Mutations in a nanobody directed at 7-methyl-GTP pyrophosphatase

Target, 7-methyl-GTP pyrophosphatase from Pseudomonadota: MDDKLELVLASSSPYRRDLLKKLQLPFRFQTPDIDETPFPDENAWQAAKRLSRSKALQIASDNPDAIIIASDQTAECEEQLLLKPGSPENARKQLAQISGKTVSFYTGLCVFCVGKNLDKTVIEKTVVTFRQLSAKEINHYLAKEPAEDCLGAFKSEGLGITLLESISTNDPNALIGLPLIALSGILRDAGFEIP

Starting nanobody, numbered sequentially along the chain: QVQLQESGGGLVQPGGSLRLSCAASGLTSSINSMGWFRQAPGKEREFVAMILLKLGVTDYADSVKGRFTISRDNGKNTVYLQMDSLKPEDTAVYYCAAFRYYPGPYALRSGAASWGQGTQVTVSS

In silico complex, binder last:
Amino acid sequence: MDDKLELVLASSSPYRRDLLKKLQLPFRFQTPDIDETPFPDENAWQAAKRLSRSKALQIASDNPDAIIIASDQTAECEEQLLLKPGSPENARKQLAQISGKTVSFYTGLCVFCVGKNLDKTVIEKTVVTFRQLSAKEINHYLAKEPAEDCLGAFKSEGLGITLLESISTNDPNALIGLPLIALSGILRDAGFEIP
Amino acid sequence: QVQLQESGGGLVQPGGSLRLSCAASGLTSSINSMGWFRQAPGKEREFVAMILLKLGVTDYADSVKGRFTISRDNGKNTVYLQMDSLKPEDTAVYYCAAFRYYPGPYALRSGAASWGQGTQVTVSS
Repeated sequence: MDDKLELVLASSSPYRRDLLKKLQLPFRFQTPDIDETPFPDENAWQAAKRLSRSKALQIASDNPDAIIIASDQTAECEEQLLLKPGSPENARKQLAQISGKTVSFYTGLCVFCVGKNLDKTVIEKTVVTFRQLSAKEINHYLAKEPAEDCLGAFKSEGLGITLLESISTNDPNALIGLPLIALSGILRDAGFEIP
Repeated sequence: QVQLQESGGGLVQPGGSLRLSCAASGLTSSINSMGWFRQAPGKEREFVAMILLKLGVTDYADSVKGRFTISRDNGKNTVYLQMDSLKPEDTAVYYCAAFRYYPGPYALRSGAASWGQGTQVTVSS
């Protein structure tokens, strides 16, 4: 009976939709509309936790019979919160700022369903160390792989891997946008057959 | 436009109870949650409790858990705060607020769609 509950991804992110497809379960998606502005005294971990649950609960209000999957990713470098660049110029500036440094990414995941008494939020941390990058190298990369919609101004699943010294993570999908190891465990506990 | 009217404040002895009401007019489908906040003299406004209007999910400040209960009526146009086992430190102006999403305990730092005028609660012997 419970295996017939719909899954709804509370995201407009094509990265998260593609990641969720890997679980080979049917799902819908619906874009949350919340204020995602980080608070001044909120660190990256706190923001990812707060925003992932807020997204889930907003979508749950329109989907009372569904399991809602929501995620939010934040990043910080030297205790400074990073924002998505939003433009090619800002992507170049962000890569120059994090060149040779370590960036911590926090990916929050909230899985919510009122009918299953499910209200679970978890955080996956990914630590990324960047090589020393010249301005020429940054310009060449961004010309080949635009990344102004990505935290850190790079895509680890593509050419952006060549900018890195190392990645440390328990789940490489979390850096892309959705912690699938944690998600699959929560869904199994909720009665889904995975695999 | 949502307009909020609080009522039910007053003077009560320590250990006593009060029930606050927040009547909403103009409540639209874009309003997702409502909450209670309070401000004591000389202090910043703080979160007390919040409810997700459609599903009844609630969050509480640690200082009021087990003593206060937020609820809504069947029509979802009125939200209540039942305050039991009141203490002198609960003395404050209590405000109702409405939000377009559910920020949870961090609601003060998120923009509310509307605020009420406030109602005074005084806990004193």

All structures and binding outcomes described here are computed predictions, and none has been measured.

(1) L52D/Y101G, made on the starting nanobody as template, gives a large predicted loss. In the template, CDR2 residue L52 rests on target L57, and CDR3 residue Y101 lies against target I34, D35 and Q58. The mutant cannot be placed reliably on the target. A charge beside a leucine and the removal of an aromatic ring could each be responsible.

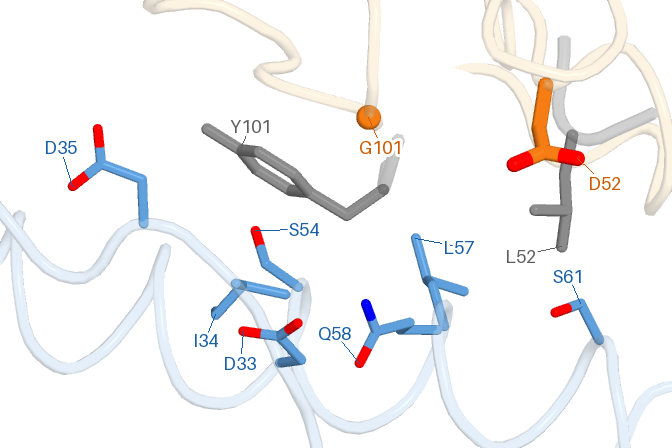
L52D/Y101G near target I34, D35, L57 and Q58, with old side chains in gray, new ones in orange and target residues in blue. The close-ups each come from a single predicted structure, whose polar contacts are dashed; only those that persist from model to model count as bonds in the text.

(2) N32S/R100T is predicted to be harmless but brings no gain, so the template is unchanged. CDR1 loses the hydrogen bond from N32 to target S61, and CDR3 loses R100's glancing contact with target Q58 and Y101's packing on target D35. Binder K54 gains a hydrogen bond to the target S61 backbone, which may compensate.

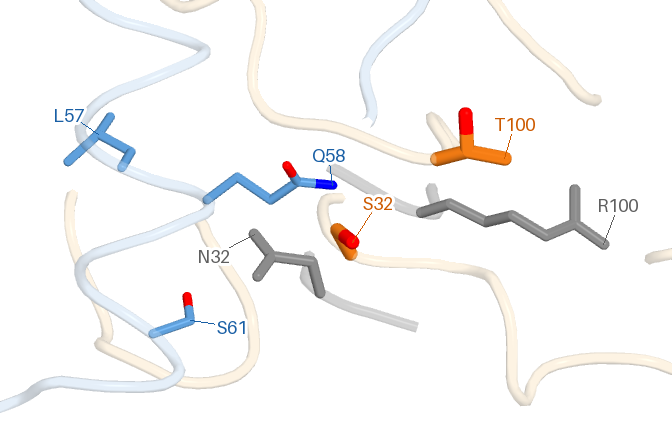
N32S/R100T beside target L57, Q58 and S61.

(3) With Y106A/L108Y, predicted affinity rises sharply, and this mutant becomes the template. In CDR3, Y106 lies against target F39 and R50, whereas A106 keeps only the R50 contact. Binder position 108, previously without a steady partner, now sets a tyrosine against F39, while binder R109 stops packing there. Relocating the aromatic ring may suit this surface, although neither mutation is tested alone.

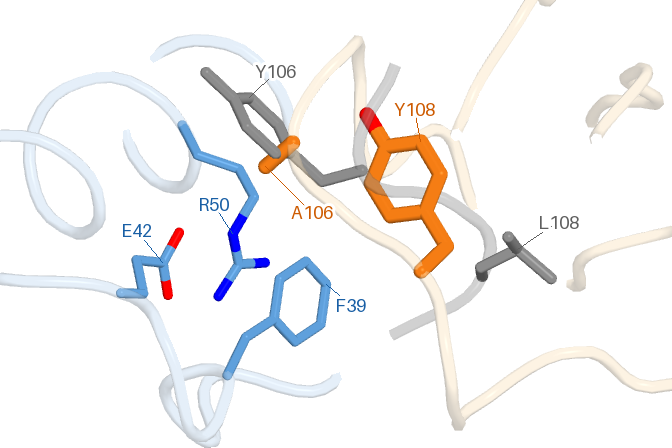
Y106A/L108Y with target F39, E42 and R50.

(4) Y101D/P105D is predicted to be harmful and is not kept. Binder position 101 exchanges packing on target I34 and D35 for a salt bridge with target R50. Further along CDR3, position 105 loses its faint contact with target R53. The new ion pair apparently fails to offset the lost packing or the loss of a loop-stiffening proline.

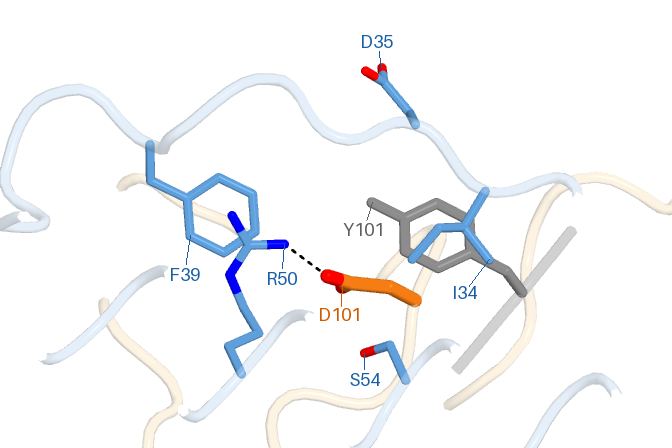
Y101D among target I34, D35, F39 and R50.

(5) Y101D/P103L yields a predicted gain and is adopted as the template. Here binder D101 touches target I34 and hydrogen-bonds to the backbone of target D35. Binder L103, like the proline it replaces, only grazes target F39, R50 and S54, while binder R109 and S110 gain packing on F39. Because mutant 4 shares Y101D, the difference between them lies in the choices at 103 and 105, which may shape how the loop presents the aspartate.

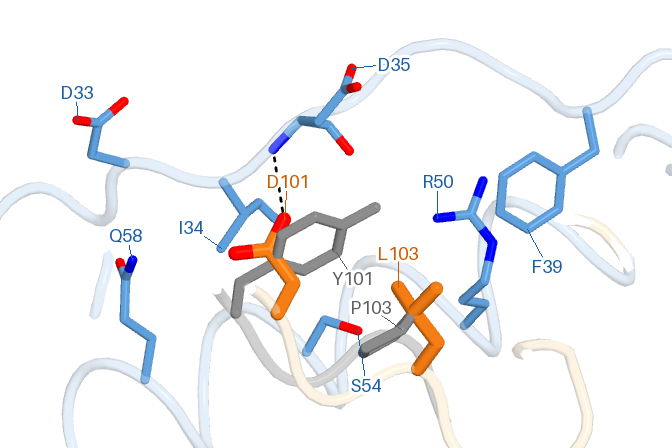
Y101D/P103L with target I34, D35, F39, R50 and S54.

(6) Predicted affinity falls with N32Q/P105D. Binder position 32 has no steady partner in either this template or the mutant. Binder D105 forms a salt bridge with target K49, and CDR3 contacts shift: L103 and Y108 replace R109 and S110 on target F39, and L103 replaces A106 on target R50. P105D again accompanies a loss, suggesting that the proline is worth more than the ion pair.

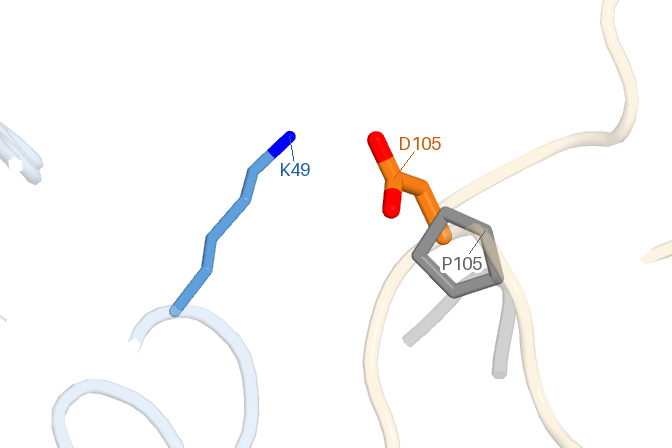
P105D and target K49.

(7) L52H/P105D registers a predicted loss. Binder H52 still lies against target L57, now joined by binder L55, and binder D105 only brushes target K49. These contacts do not explain the decline, though a more polar residue at 52 or the missing proline could contribute.

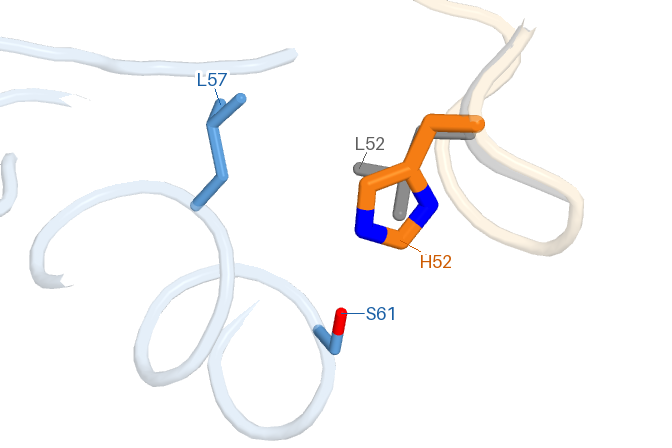
L52H beside target L57 and S61.

(8) L55I/A106P is predicted to be very harmful. In CDR2, I55 preserves the leucine's contacts with target A60, S61 and F112 and adds V114. In CDR3, the packing of A106 on target F39 and R50 dwindles to a light touch on F39, and binder S110 also leaves F39. The lost contacts point toward proline distorting the loop, but a cost from the branched isoleucine cannot be excluded.

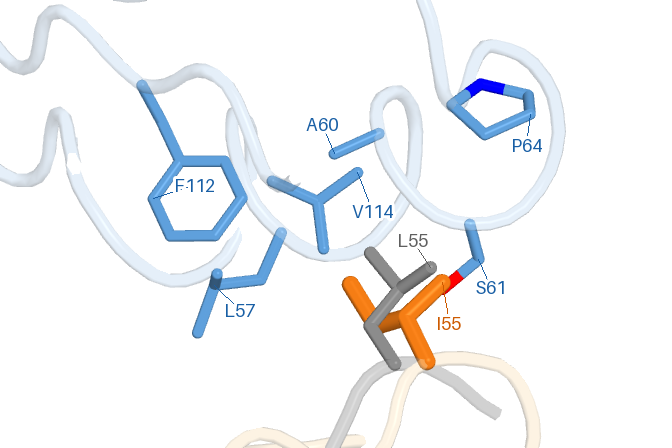
L55I among target A60, S61, F112 and V114.

(9) N32Q/L52H lowers predicted affinity. Binder Q32 skims target L57, Q58 and S61, and H52 makes only marginal contact with L57 and S61, although binder L55 gains packing on L57. Both mutants carrying L52H fare worse, which suggests that target L57 is better matched by an aliphatic partner.

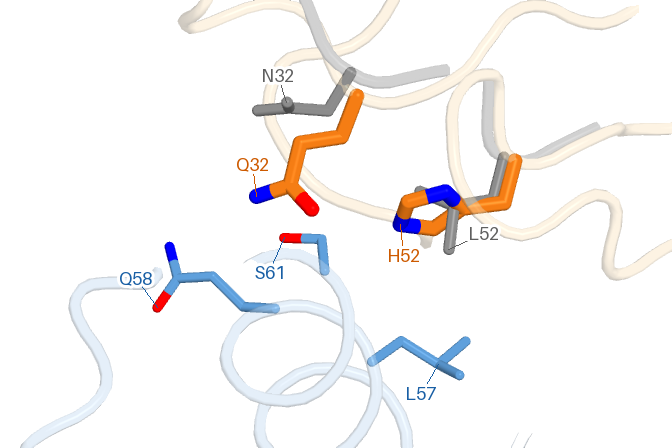
N32Q/L52H with target L57, Q58 and S61.

(10) For N32Y/R109E, the predicted loss is large. No dependable binding arrangement emerges. In the template, binder R109 lies against target F39, and glutamate there might be repelled by nearby target D41 and E42. Added bulk at binder position 32 could also interfere.

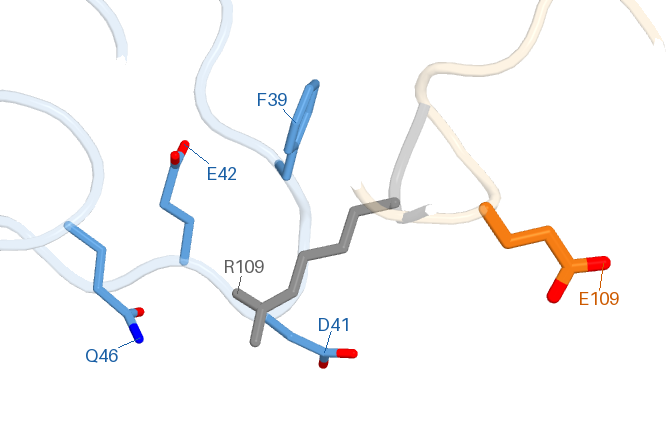
R109E near target F39, D41 and E42.

(11) Predicted affinity falls steeply with L55W/R109H. The template's L55 fits against target A60, S61 and F112, and its R109 against target F39, but the mutant's placement is uncertain. Tryptophan may be too large for the first site, or histidine too short for the second.

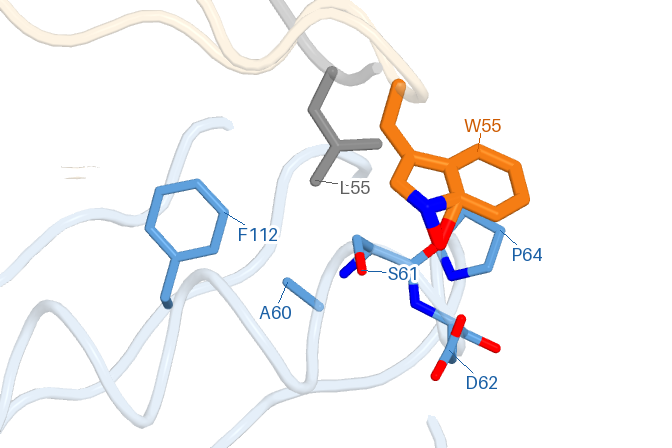
L55W beside target A60, S61, P64 and F112.

(12) L52I/D59S is predicted to be strongly harmful. Serine cannot reproduce the salt bridge between CDR2 residue D59 and target R53, and isoleucine changes the shape that binder position 52 presents to target L57. Without a trustworthy model of the complex or either single mutant, the two effects remain unresolved.

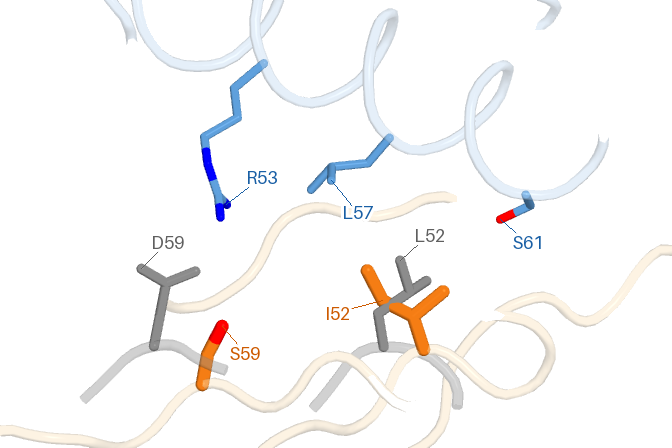
L52I/D59S with target R53, L57 and S61.

(13) D101P/A113D produces a large predicted loss, with no well-defined complex. Proline lacks the carboxylate of binder D101, which hydrogen-bonds to the target D35 backbone, and it also constrains the loop. Binder A113 has no steady target contact, so any effect of a charge there is probably indirect.

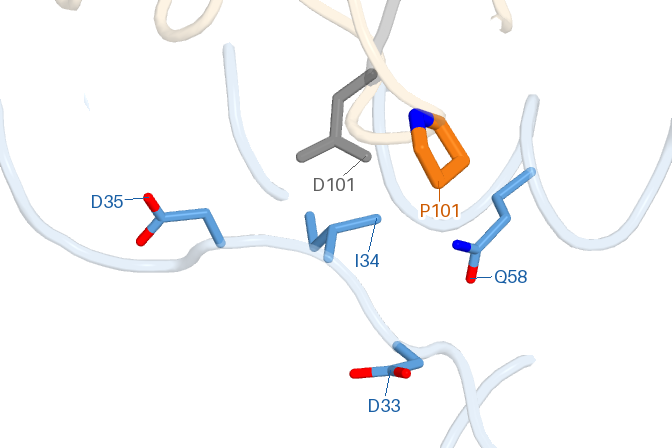
D101P, overlaid on the template's pose, near target D33, I34 and D35.

(14) With T58L/D101L, predicted affinity falls far below the template's, and the binding orientation is uncertain. Leucine at binder position 101 is close to aspartate in size, but its side chain cannot hydrogen-bond to target D35. CDR2 residue T58 has no steady target partner, though replacing it might disturb its interface neighbors, binder V57 and D59.

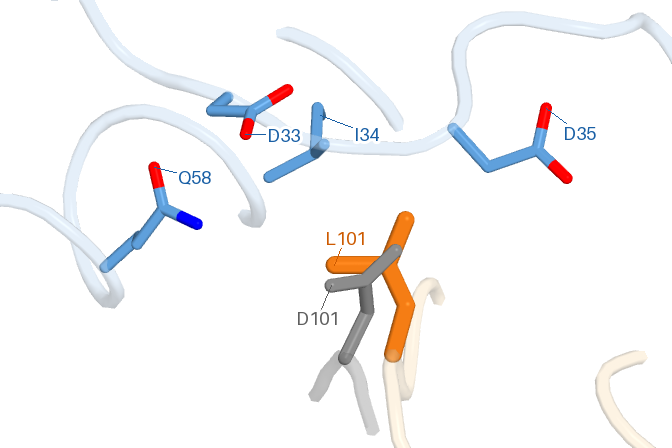
D101L, superimposed on the template's pose, with target I34, D35 and Q58.

(15) K54L/D101A is predicted to be highly harmful. In the template, CDR2 residue K54 leans on target S61 and hydrogen-bonds to its backbone, while D101 bonds to the backbone of target D35. Both replacements are nonpolar, which may be why the mutant finds no convincing fit.

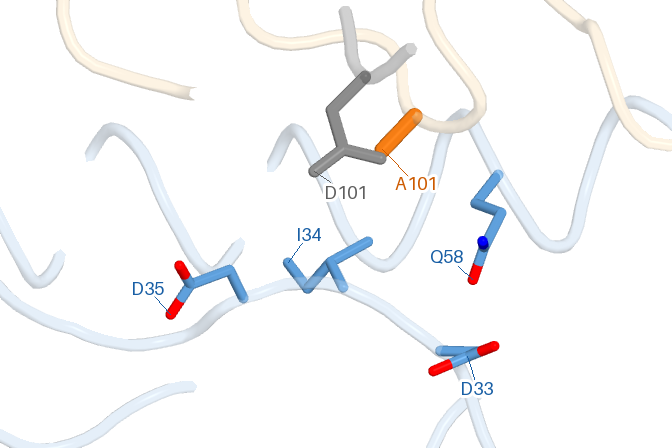
D101A beside target D33, I34, D35 and Q58.

(16) D101E/R109L brings a heavy predicted loss. Binder E101 retains the contact with target I34 and the hydrogen bond to target D35, and adds packing on D35, while binder L55 reaches target V114. Binder L109, however, loses the arginine's contact with target F39. This suggests that R109 matters, although the longer glutamate may also strain the loop.

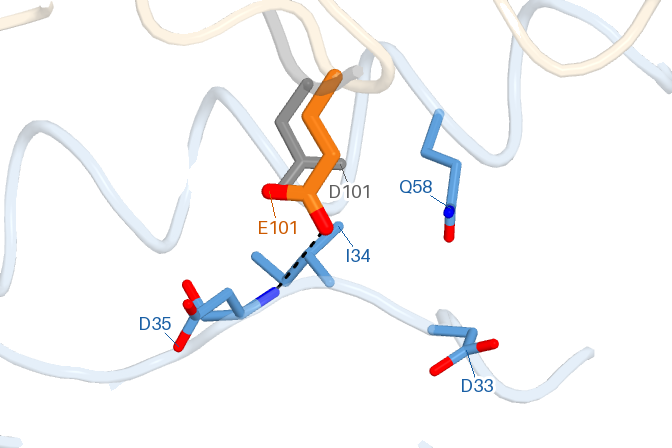
D101E with target D33, I34, D35 and Q58.

(17) Predicted affinity falls sharply for D101I/Y102R, which cannot be positioned with confidence. Isoleucine removes the polar group facing the target D35 backbone. In the template, CDR3 residue Y102 hydrogen-bonds through its backbone to target S54 and rests on target L57. Arginine could in principle keep that bond, but is probably a poorer partner for the leucine.

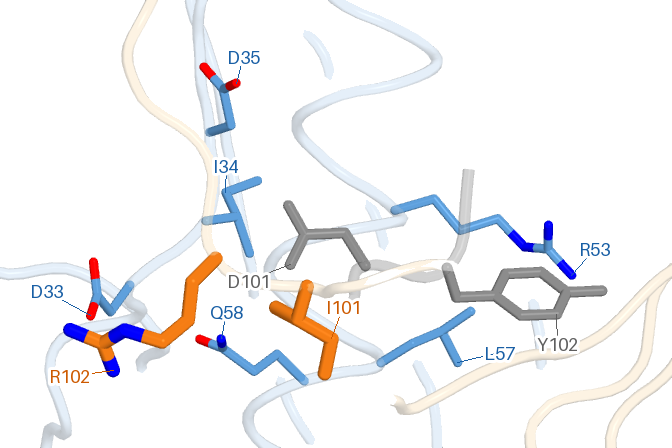
D101I/Y102R, overlaid on the template's pose, near target I34, D35, R53 and L57.

(18) L52G/K54R results in a large predicted loss and no reliable complex. Glycine removes the binder side chain that covers target L57 and may loosen CDR2. Arginine keeps the charge of binder K54 but might not reproduce its fit against target S61.

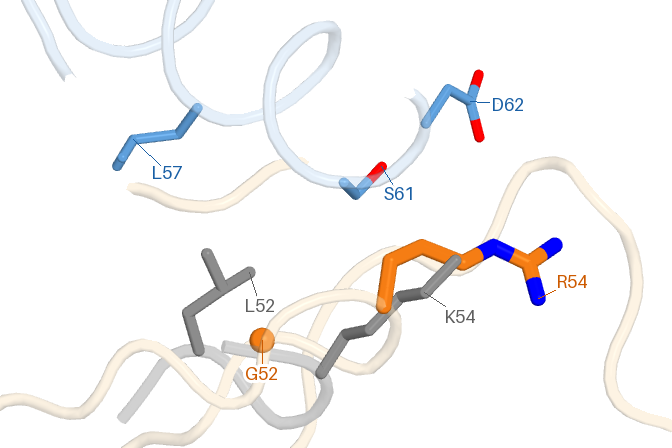
L52G/K54R beside target L57, S61 and D62.

The best design is mutant 5, which carries Y101D/P103L/Y106A/L108Y and shows a large predicted gain over the starting nanobody, with a confidently modelled interface.

Final sequence: QVQLQESGGGLVQPGGSLRLSCAASGLTSSINSMGWFRQAPGKEREFVAMILLKLGVTDYADSVKGRFTISRDNGKNTVYLQMDSLKPEDTAVYYCAAFRDYLGPAAYRSGAASWGQGTQVTVSS

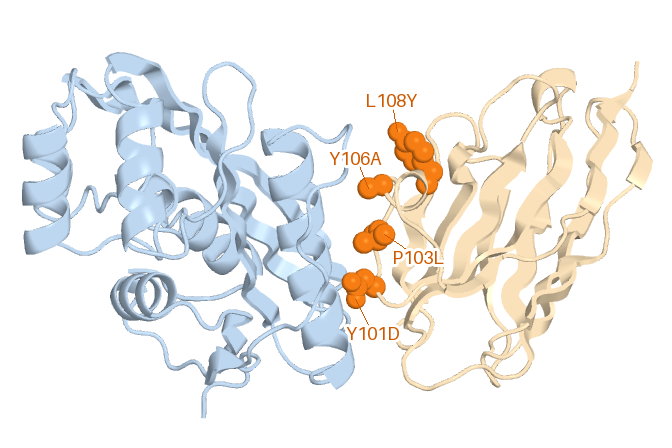
The whole final complex, with the target in pale blue, the binder in pale orange and side chains that differ from the start as orange spheres.

In CDR2, the predictions favor medium-sized aliphatic side chains: binder L52 on target L57, binder L55 on target A60, S61 and F112, and binder V57 on target L57 and F112. Two charged binder residues accompany them, K54 bonding to the target S61 backbone and D59 pairing with target R53.

In CDR3, they favor aspartate at 101, in combination with L103 and P105, to meet target I34 and the D35 backbone, and tyrosine at 102 against target S54 and L57. Target F39 is best served by a small binder A106 together with R109 and S110. Binder Y108 belongs to the favored combination, although it is not among the final design's steady contacts.

The predictions argue against polar residues or glycine at binder position 52, tryptophan at 55, nonpolar replacements for D101, aspartate at 105, proline at 106, and replacing D59 or R109. An added salt bridge does not by itself signal a predicted gain. Because every mutant combines two mutations, these preferences for individual positions remain inferences.